# Side-chain variants of a minibinder against a CdiI immunity protein

The target is a CdiI immunity protein domain-containing protein from Cytophagales.

Target sequence: MFNWLFGKKQKQLTKFEYYEKWDFYGLLDDLHIAEEMLKNKNSGYSGEFDSVEQFREALEDEIDWIEYNNKTDLTQIHQWFLPTGVWDDFAGPDGLELGNRISKRTSKWIKGTAEERKRQ

Starting minibinder sequence: SEEEEEQAREYLLGEFDEAIEAHLAGEISDEEYLRRLEDIMEKLARAIEILQKEGNLEIADEFIEVYNIVKSFYERAKKKVEAQ

A model of the two together, with the target as the first chain:
């Protein structure tokens, strides 16, 4: 069925590597979508941020740290996207599904979960 | 087969991962990165067409999800290159 595809040079991902990479690239895509959605928002209130634009800038900075500086601790992102977190305050109903997906995806990279399991 | 379909998804994601890592490391140009992503999307589209013609619609939808992520990365990179 796919013999035309497999002809060549490439490290084939293991099943574990596939799921980890898929989850990570899906998360990055979701984060970029979330950041783009905030560009079209004008209102909302959060105790942590004075404006939606302030939150968008903070989110953009976190995404850059993840992509370009190999930041592996996603606790801040996870906390922003928890139910009733900062994202919920600004994104409205149209962002609910995206926020829940980001929260779920980031949960395995929070501080104290992955590092403590490795040490234990 | 289901095993062959799983291997195809893993292979195409591997090409995507390699393109991203090479680009971030500065090992390939923006133009080569875009070309590799276009190639990956073309392969995904071909696989999706095959799966749909064979009635494997659930598996085709899984490939479409990968296609959409690769396309999103491509469109963002293309916008940045065009702004330069």

All structures and binding outcomes described here come from computational prediction, not from measurement.

## 1. S to Y at position 72

In the starting design, the first parent, S72 of helix 3 forms a hydrogen bond with target D29. Tyrosine is predicted to be very harmful and is not kept. The binder no longer has a reliable placement on the target, possibly because a rigid aromatic ring cannot fit beside D29.

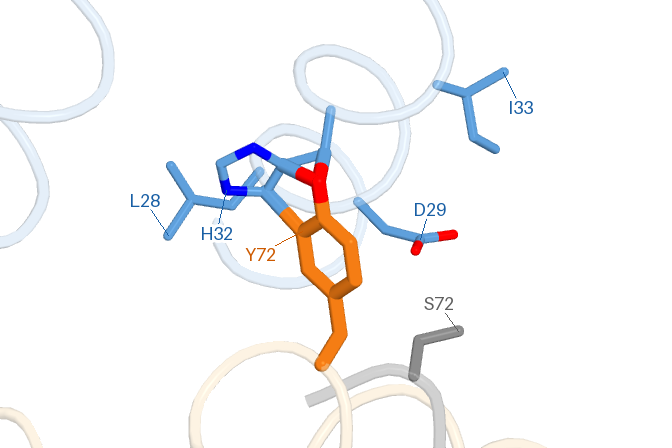
S to Y at position 72, with the old side chain in gray, the new one in orange, and target L28, D29, H32 and I33 in blue. The close-ups each come from a single predicted structure, whose polar contacts are dashed; the text goes by what most predictions agree on, which may be fewer bonds.

## 2. E to Q at position 21 and I to V at position 50

Binder E21, in helix 1, forms a salt bridge with target K21, while I50, in helix 2, rests against target M1 and W4. The pair is predicted to strengthen binding, and this design becomes the parent. Q21 only grazes target K21, Y25 and N70, and V50 lies against M1 and F2. The salt bridge appears dispensable, but neither mutation can be credited separately.

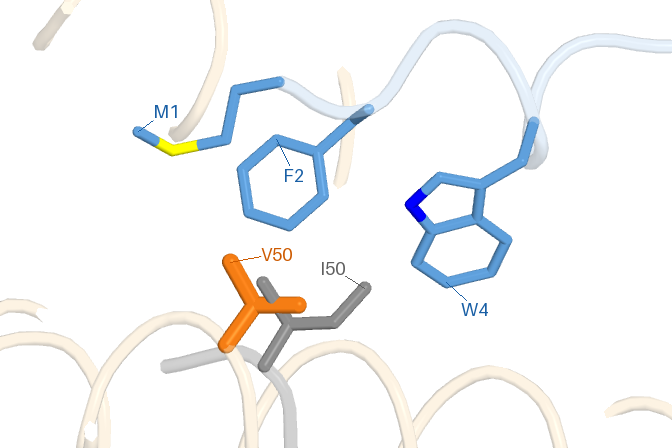
I to V at position 50, beside target M1, F2 and W4.

## 3. E to D at position 5 and A to V at position 47

Binder E5 in helix 1 and A47 in helix 2 both touch target F2, and A47 also meets W4. The design scores level with the parent, which stays. The shorter D5 hardly reaches F2, V47 keeps both aromatic neighbors, and binder K43 loses target W4. A small branched residue seems to fit at position 47, although the two effects could offset each other.

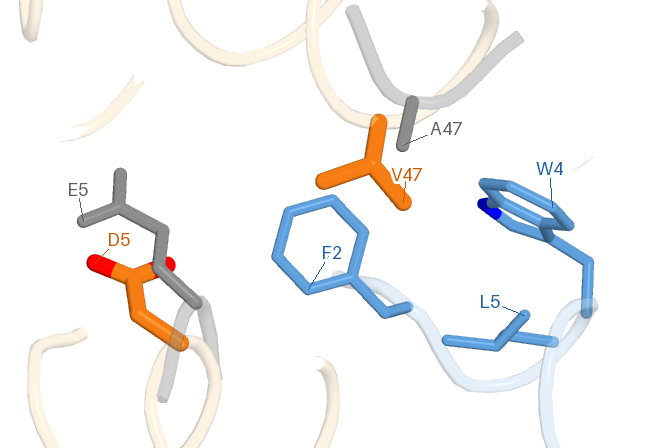
E to D at position 5 and A to V at position 47, with target F2, W4 and L5.

## 4. A to L at position 47

Here the methyl group of binder A47, next to target F2 and W4, gives way to a longer hydrocarbon. The result is a predicted loss, so alanine remains. L47 touches only F2. Binder E5 and E65 lose target F2 and W22, respectively, and the salt bridge from E6 to target K15 breaks, while new contacts form at target W22, Y25 and D29. Such scattered changes suggest that leucine is bulky enough to shift the binder.

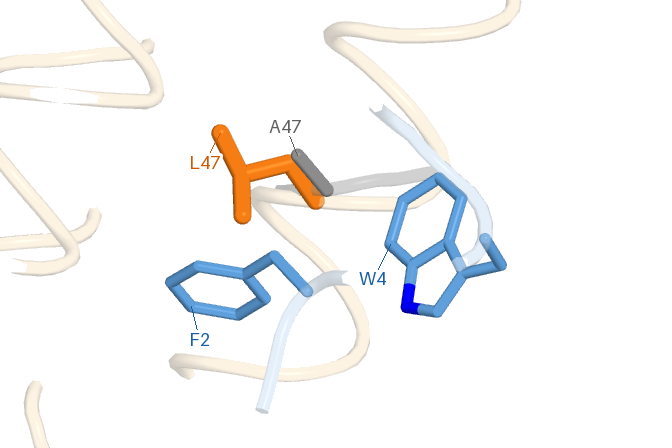
A to L at position 47, next to target F2 and W4.

## 5. L to H at position 24 and S to R at position 72

L24, in binder helix 1, lies against target Y68, and S72 has only a faint contact with target D29 in this parent. Together the mutations are predicted to be harmless, but they are not carried forward. H24 keeps Y68, and R72 forms a salt bridge with D29 and reaches target I33. Binder F73 exchanges target Y25 for D29, which may offset any benefit of the new charge pair. Arginine's flexibility may let it fit where tyrosine does not.

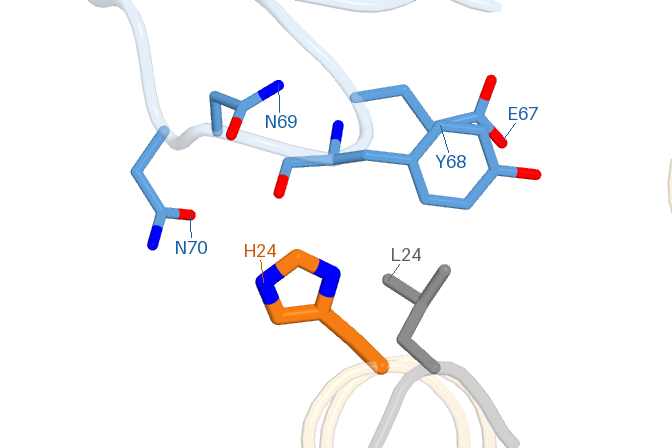
L to H at position 24, with target E67, Y68, N69 and N70.

## 6. S to G at position 72 and F to P at position 73

In helix 3, S72 brushes target D29 and F73 covers target Y25 and L28. Predicted binding is about unchanged, and the parent is retained. G72 stays marginally in touch with D29, while P73 has no persistent partner. Binder R76 gains a hydrogen bond to target H32 and a salt bridge to E67, and binder F63 reaches target F2. Binder Q7 and V66 lose target F6 and W22. Glycine and proline usually destabilize helices, so the new contacts may be compensating.

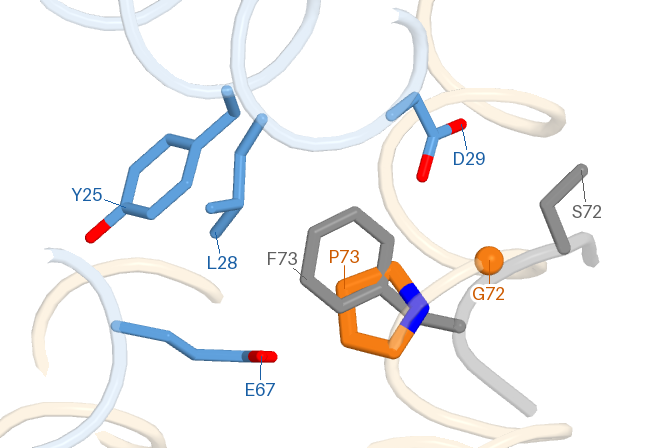
S to G at position 72 and F to P at position 73, with target Y25, L28, D29 and E67.

## 7. Q to R at position 7

Q7, in binder helix 1, leans on target F6. Arginine brings neither a predicted gain nor a loss and is not adopted. R7 touches the same ring, probably because either side chain can offer it methylene groups, and the added charge finds no target partner.

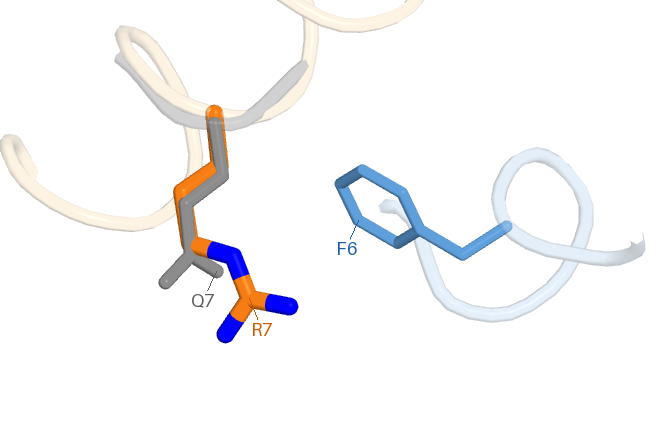
Q to R at position 7, beside target F6.

## 8. R to Q at position 76

From helix 3, R76 forms a salt bridge with target D29 and lies against H32. Glutamine is predicted to weaken binding, so arginine stays. Q76 keeps the H32 contact and adds a hydrogen bond to it, but the salt bridge is gone. A neutral hydrogen bond apparently cannot replace the charge pairing with D29.

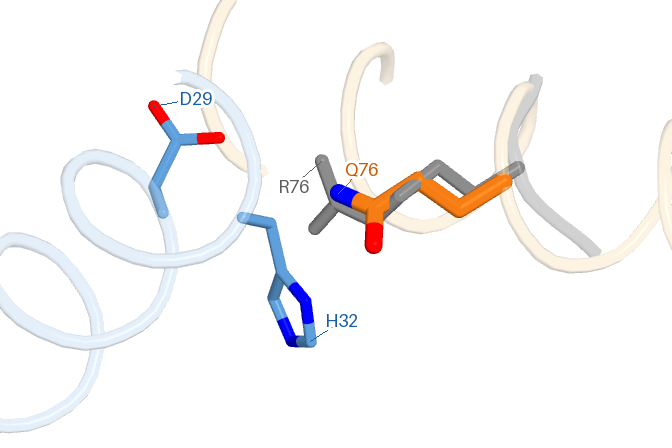
R to Q at position 76, with target D29 and H32.

## 9. F to H at position 16

The ring of F16, in binder helix 1, sits against target Y25. This design scores below the parent and is set aside. H16 forms a hydrogen bond with target Y18 and gives up Y25. The smaller, more polar ring probably sacrifices nonpolar contact that is worth more than the new bond.

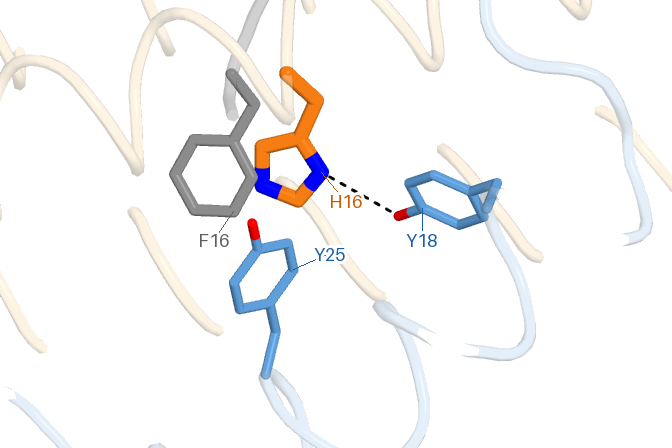
F to H at position 16, with target Y18 and Y25.

## 10. E to H at position 5

Binder E5, near the start of helix 1, touches target F2. The mutation is predicted to be neutral, and the parent stands. H5 meets F2 as glutamate does, which suggests that this contact does not depend on a negative charge.

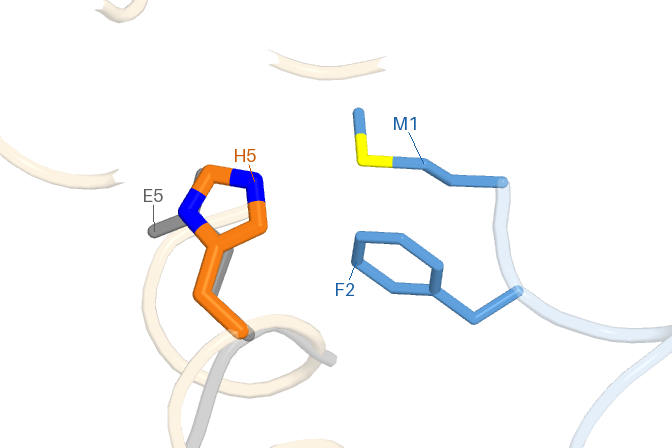
E to H at position 5, near target M1 and F2.

## 11. R to L at position 46 and F to H at position 73

R46, in helix 2, lies against target W4, and F73 contacts target Y25 and L28. The design scores far below the parent and is dropped. No dependable bound arrangement emerges, so new contacts cannot be assigned. A polar histidine may suit the Y25 and L28 surface poorly, but this design cannot separate the two mutations.

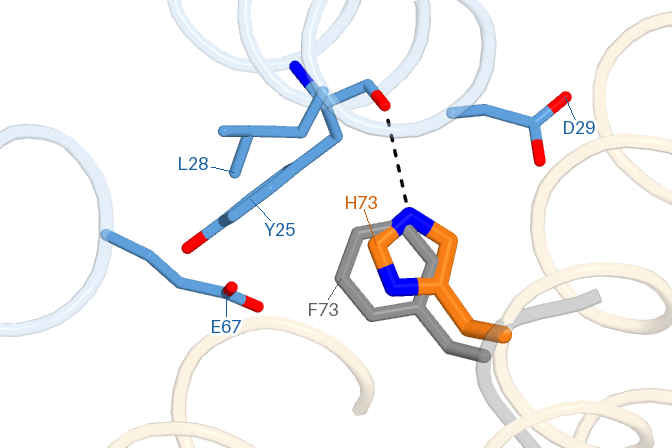
F to H at position 73, with target Y25, L28, D29 and E67.

## 12. L to Y at position 12 and D to L at position 17

In helix 1, L12 touches target L5, while D17 makes a salt bridge with target K21 and a hydrogen bond with Y25. The predicted loss is large, and neither mutation is kept. The binder's position on the target becomes uncertain. Leucine can make neither of aspartate's polar interactions, and tyrosine may crowd L5, so either mutation or both could be responsible.

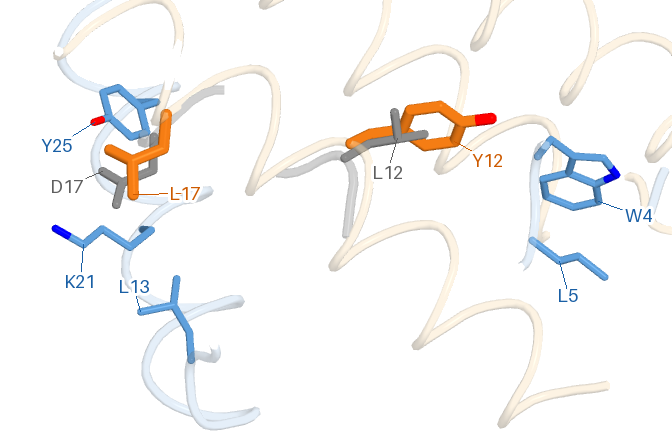
L to Y at position 12 and D to L at position 17, with target W4, L5, L13, K21 and Y25.

## 13. I to L at position 69

I69, in binder helix 3, only skims target W22, Y25 and G26. Leucine is predicted to be helpful, and this design becomes the parent. L69 settles against target W22, Y25 and D29. Binder F73 also gains D29, while Q7 loses target F6. Since the two residues are isomers, the likely reason is shape: branching farther from the backbone seems to bring the methyl groups within better reach of the target's rings.

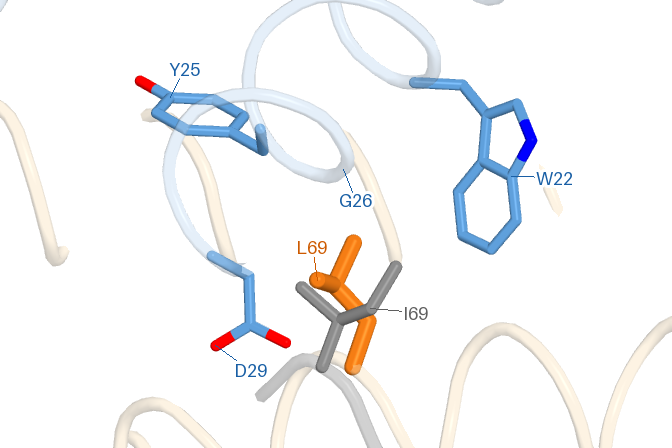
I to L at position 69, with target W22, Y25, G26 and D29.

## 14. F to L at position 73

Binder F73 now spans target Y25, L28 and D29. The mutation is predicted to weaken binding greatly, so phenylalanine is retained. L73 keeps only a glancing contact with Y25, although binder Y11 gains target Q10. Leucine may be too short to cover this patch. Proline is tolerated here in design 6, but alongside G72, in another parent and with new R76 interactions, so the ring may matter most when nothing compensates for it.

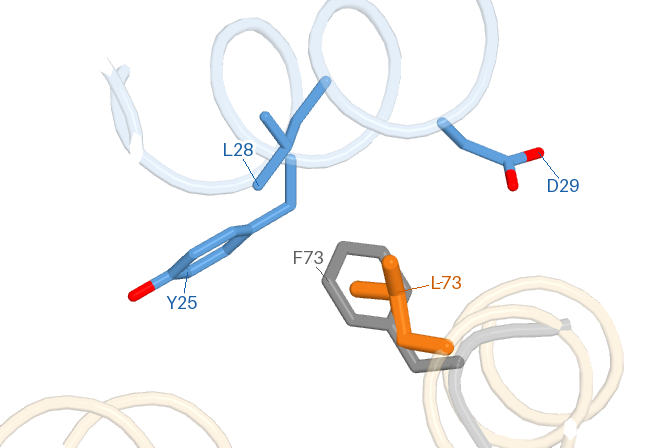
F to L at position 73, with target Y25, L28 and D29.

## 15. R to A at position 46

The long side chain of binder R46 rests on target W4. Trimming it is predicted to be harmless, though the parent is not replaced. A46 still touches W4. Binder K43 and A47 lose that ring, Y11 loses target L5, and V50 gains target F2. Neither arginine's length nor its charge appears necessary.

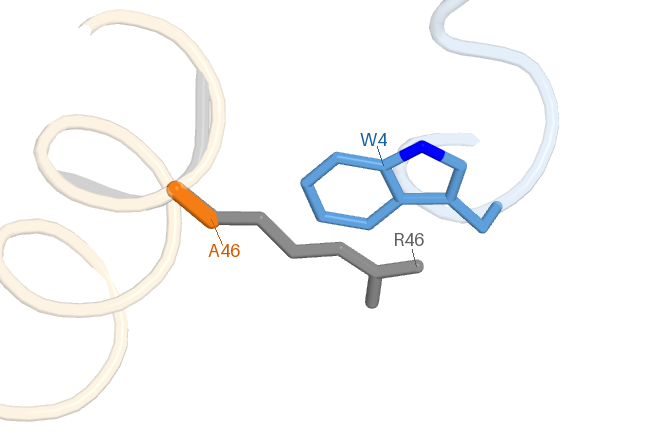
R to A at position 46, beside target W4.

## 16. R to K at position 46

This mutation keeps the positive charge where binder R46 meets target W4. The design scores about the same as the parent, which again stays. K46 preserves the contact. Tolerance of both lysine and alanine hints that position 73 is behind the predicted loss in design 11, although leucine at position 46 is untested alone.

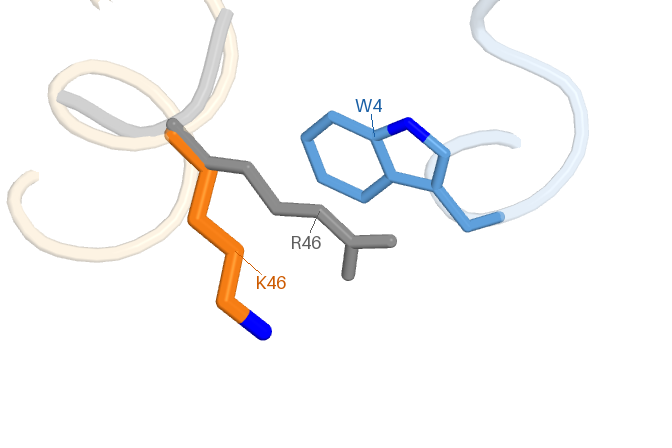
R to K at position 46, beside target W4.

## 17. E to I at position 4

E4, early in binder helix 1, scarcely reaches target M1 and F2. Isoleucine leaves predicted binding much as it is and is not carried forward. I4 lies against F2, and binder Q7 regains target F6. These added contacts do not explain the lack of change.

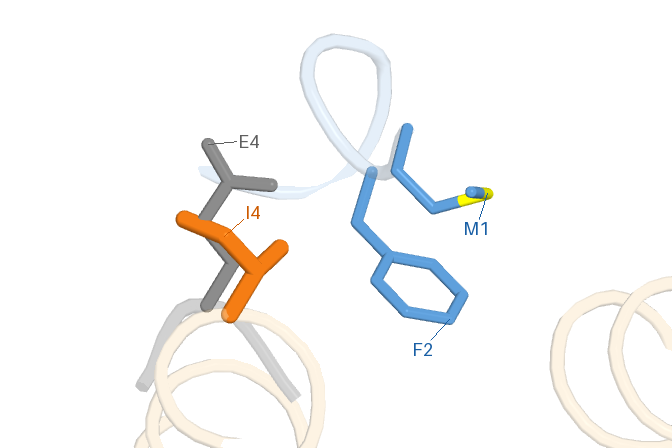
E to I at position 4, near target M1 and F2.

## 18. E to F at position 10

Binder E10, in helix 1, sits against target Y18. The design scores above the parent, and the mutation is kept. F10 contacts both Y18 and target K15, while binder E6 loses its salt bridge to K15 and A47 loses target W4. A phenyl ring probably matches the tyrosine ring and the lysine's hydrocarbon stem well enough to outweigh those losses.

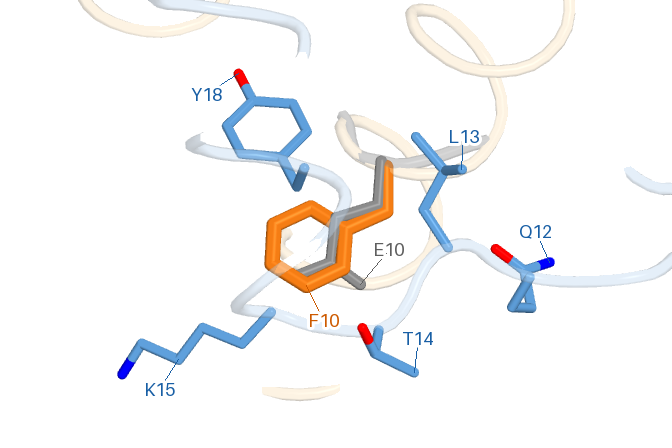
E to F at position 10, with target Q12, L13, T14, K15 and Y18.

## The final design and what the predictions favor

Design 18 is the best of the series and scores far above the start, with a confidently predicted interface. It carries E to F at position 10, E to Q at position 21, I to V at position 50 and I to L at position 69.

Final sequence: SEEEEEQARFYLLGEFDEAIQAHLAGEISDEEYLRRLEDIMEKLARAIEVLQKEGNLEIADEFIEVYNLVKSFYERAKKKVEAQ

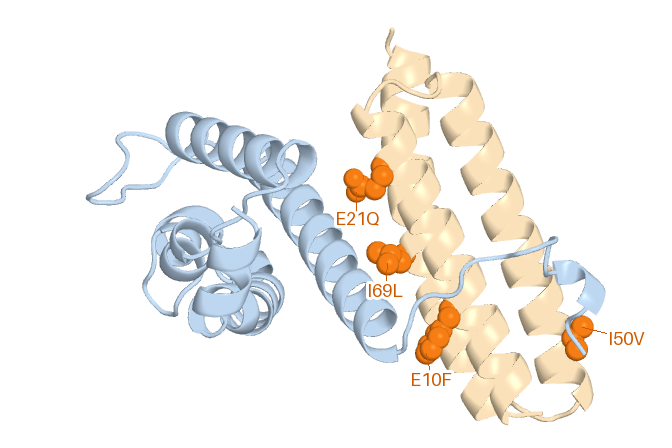
The final complex, with the target in pale blue, the binder in pale orange and the side chains that differ from the start as orange spheres.

The predictions favor well-fitted nonpolar side chains against the target's helical surface of Y18, W22, Y25 and L28: phenylalanine at binder positions 10, 16 and 73, and leucine at 69. They also favor a positive residue at 76, where arginine pairs with target D29. Binder D17, which engages target K21 and Y25, and L12, which meets target L5, are best retained, although they are tested only together.

Around target F2, W4 and F6, the modelled interface is more permissive. Binder positions 4, 5, 7 and 46 accept substitutions without a predicted gain, while position 47 prefers a small residue.

The predictions argue against tyrosine at 72, leucine at 47 or 73, and trading the phenyl ring at 16 or the charge at 76 for a hydrogen bond.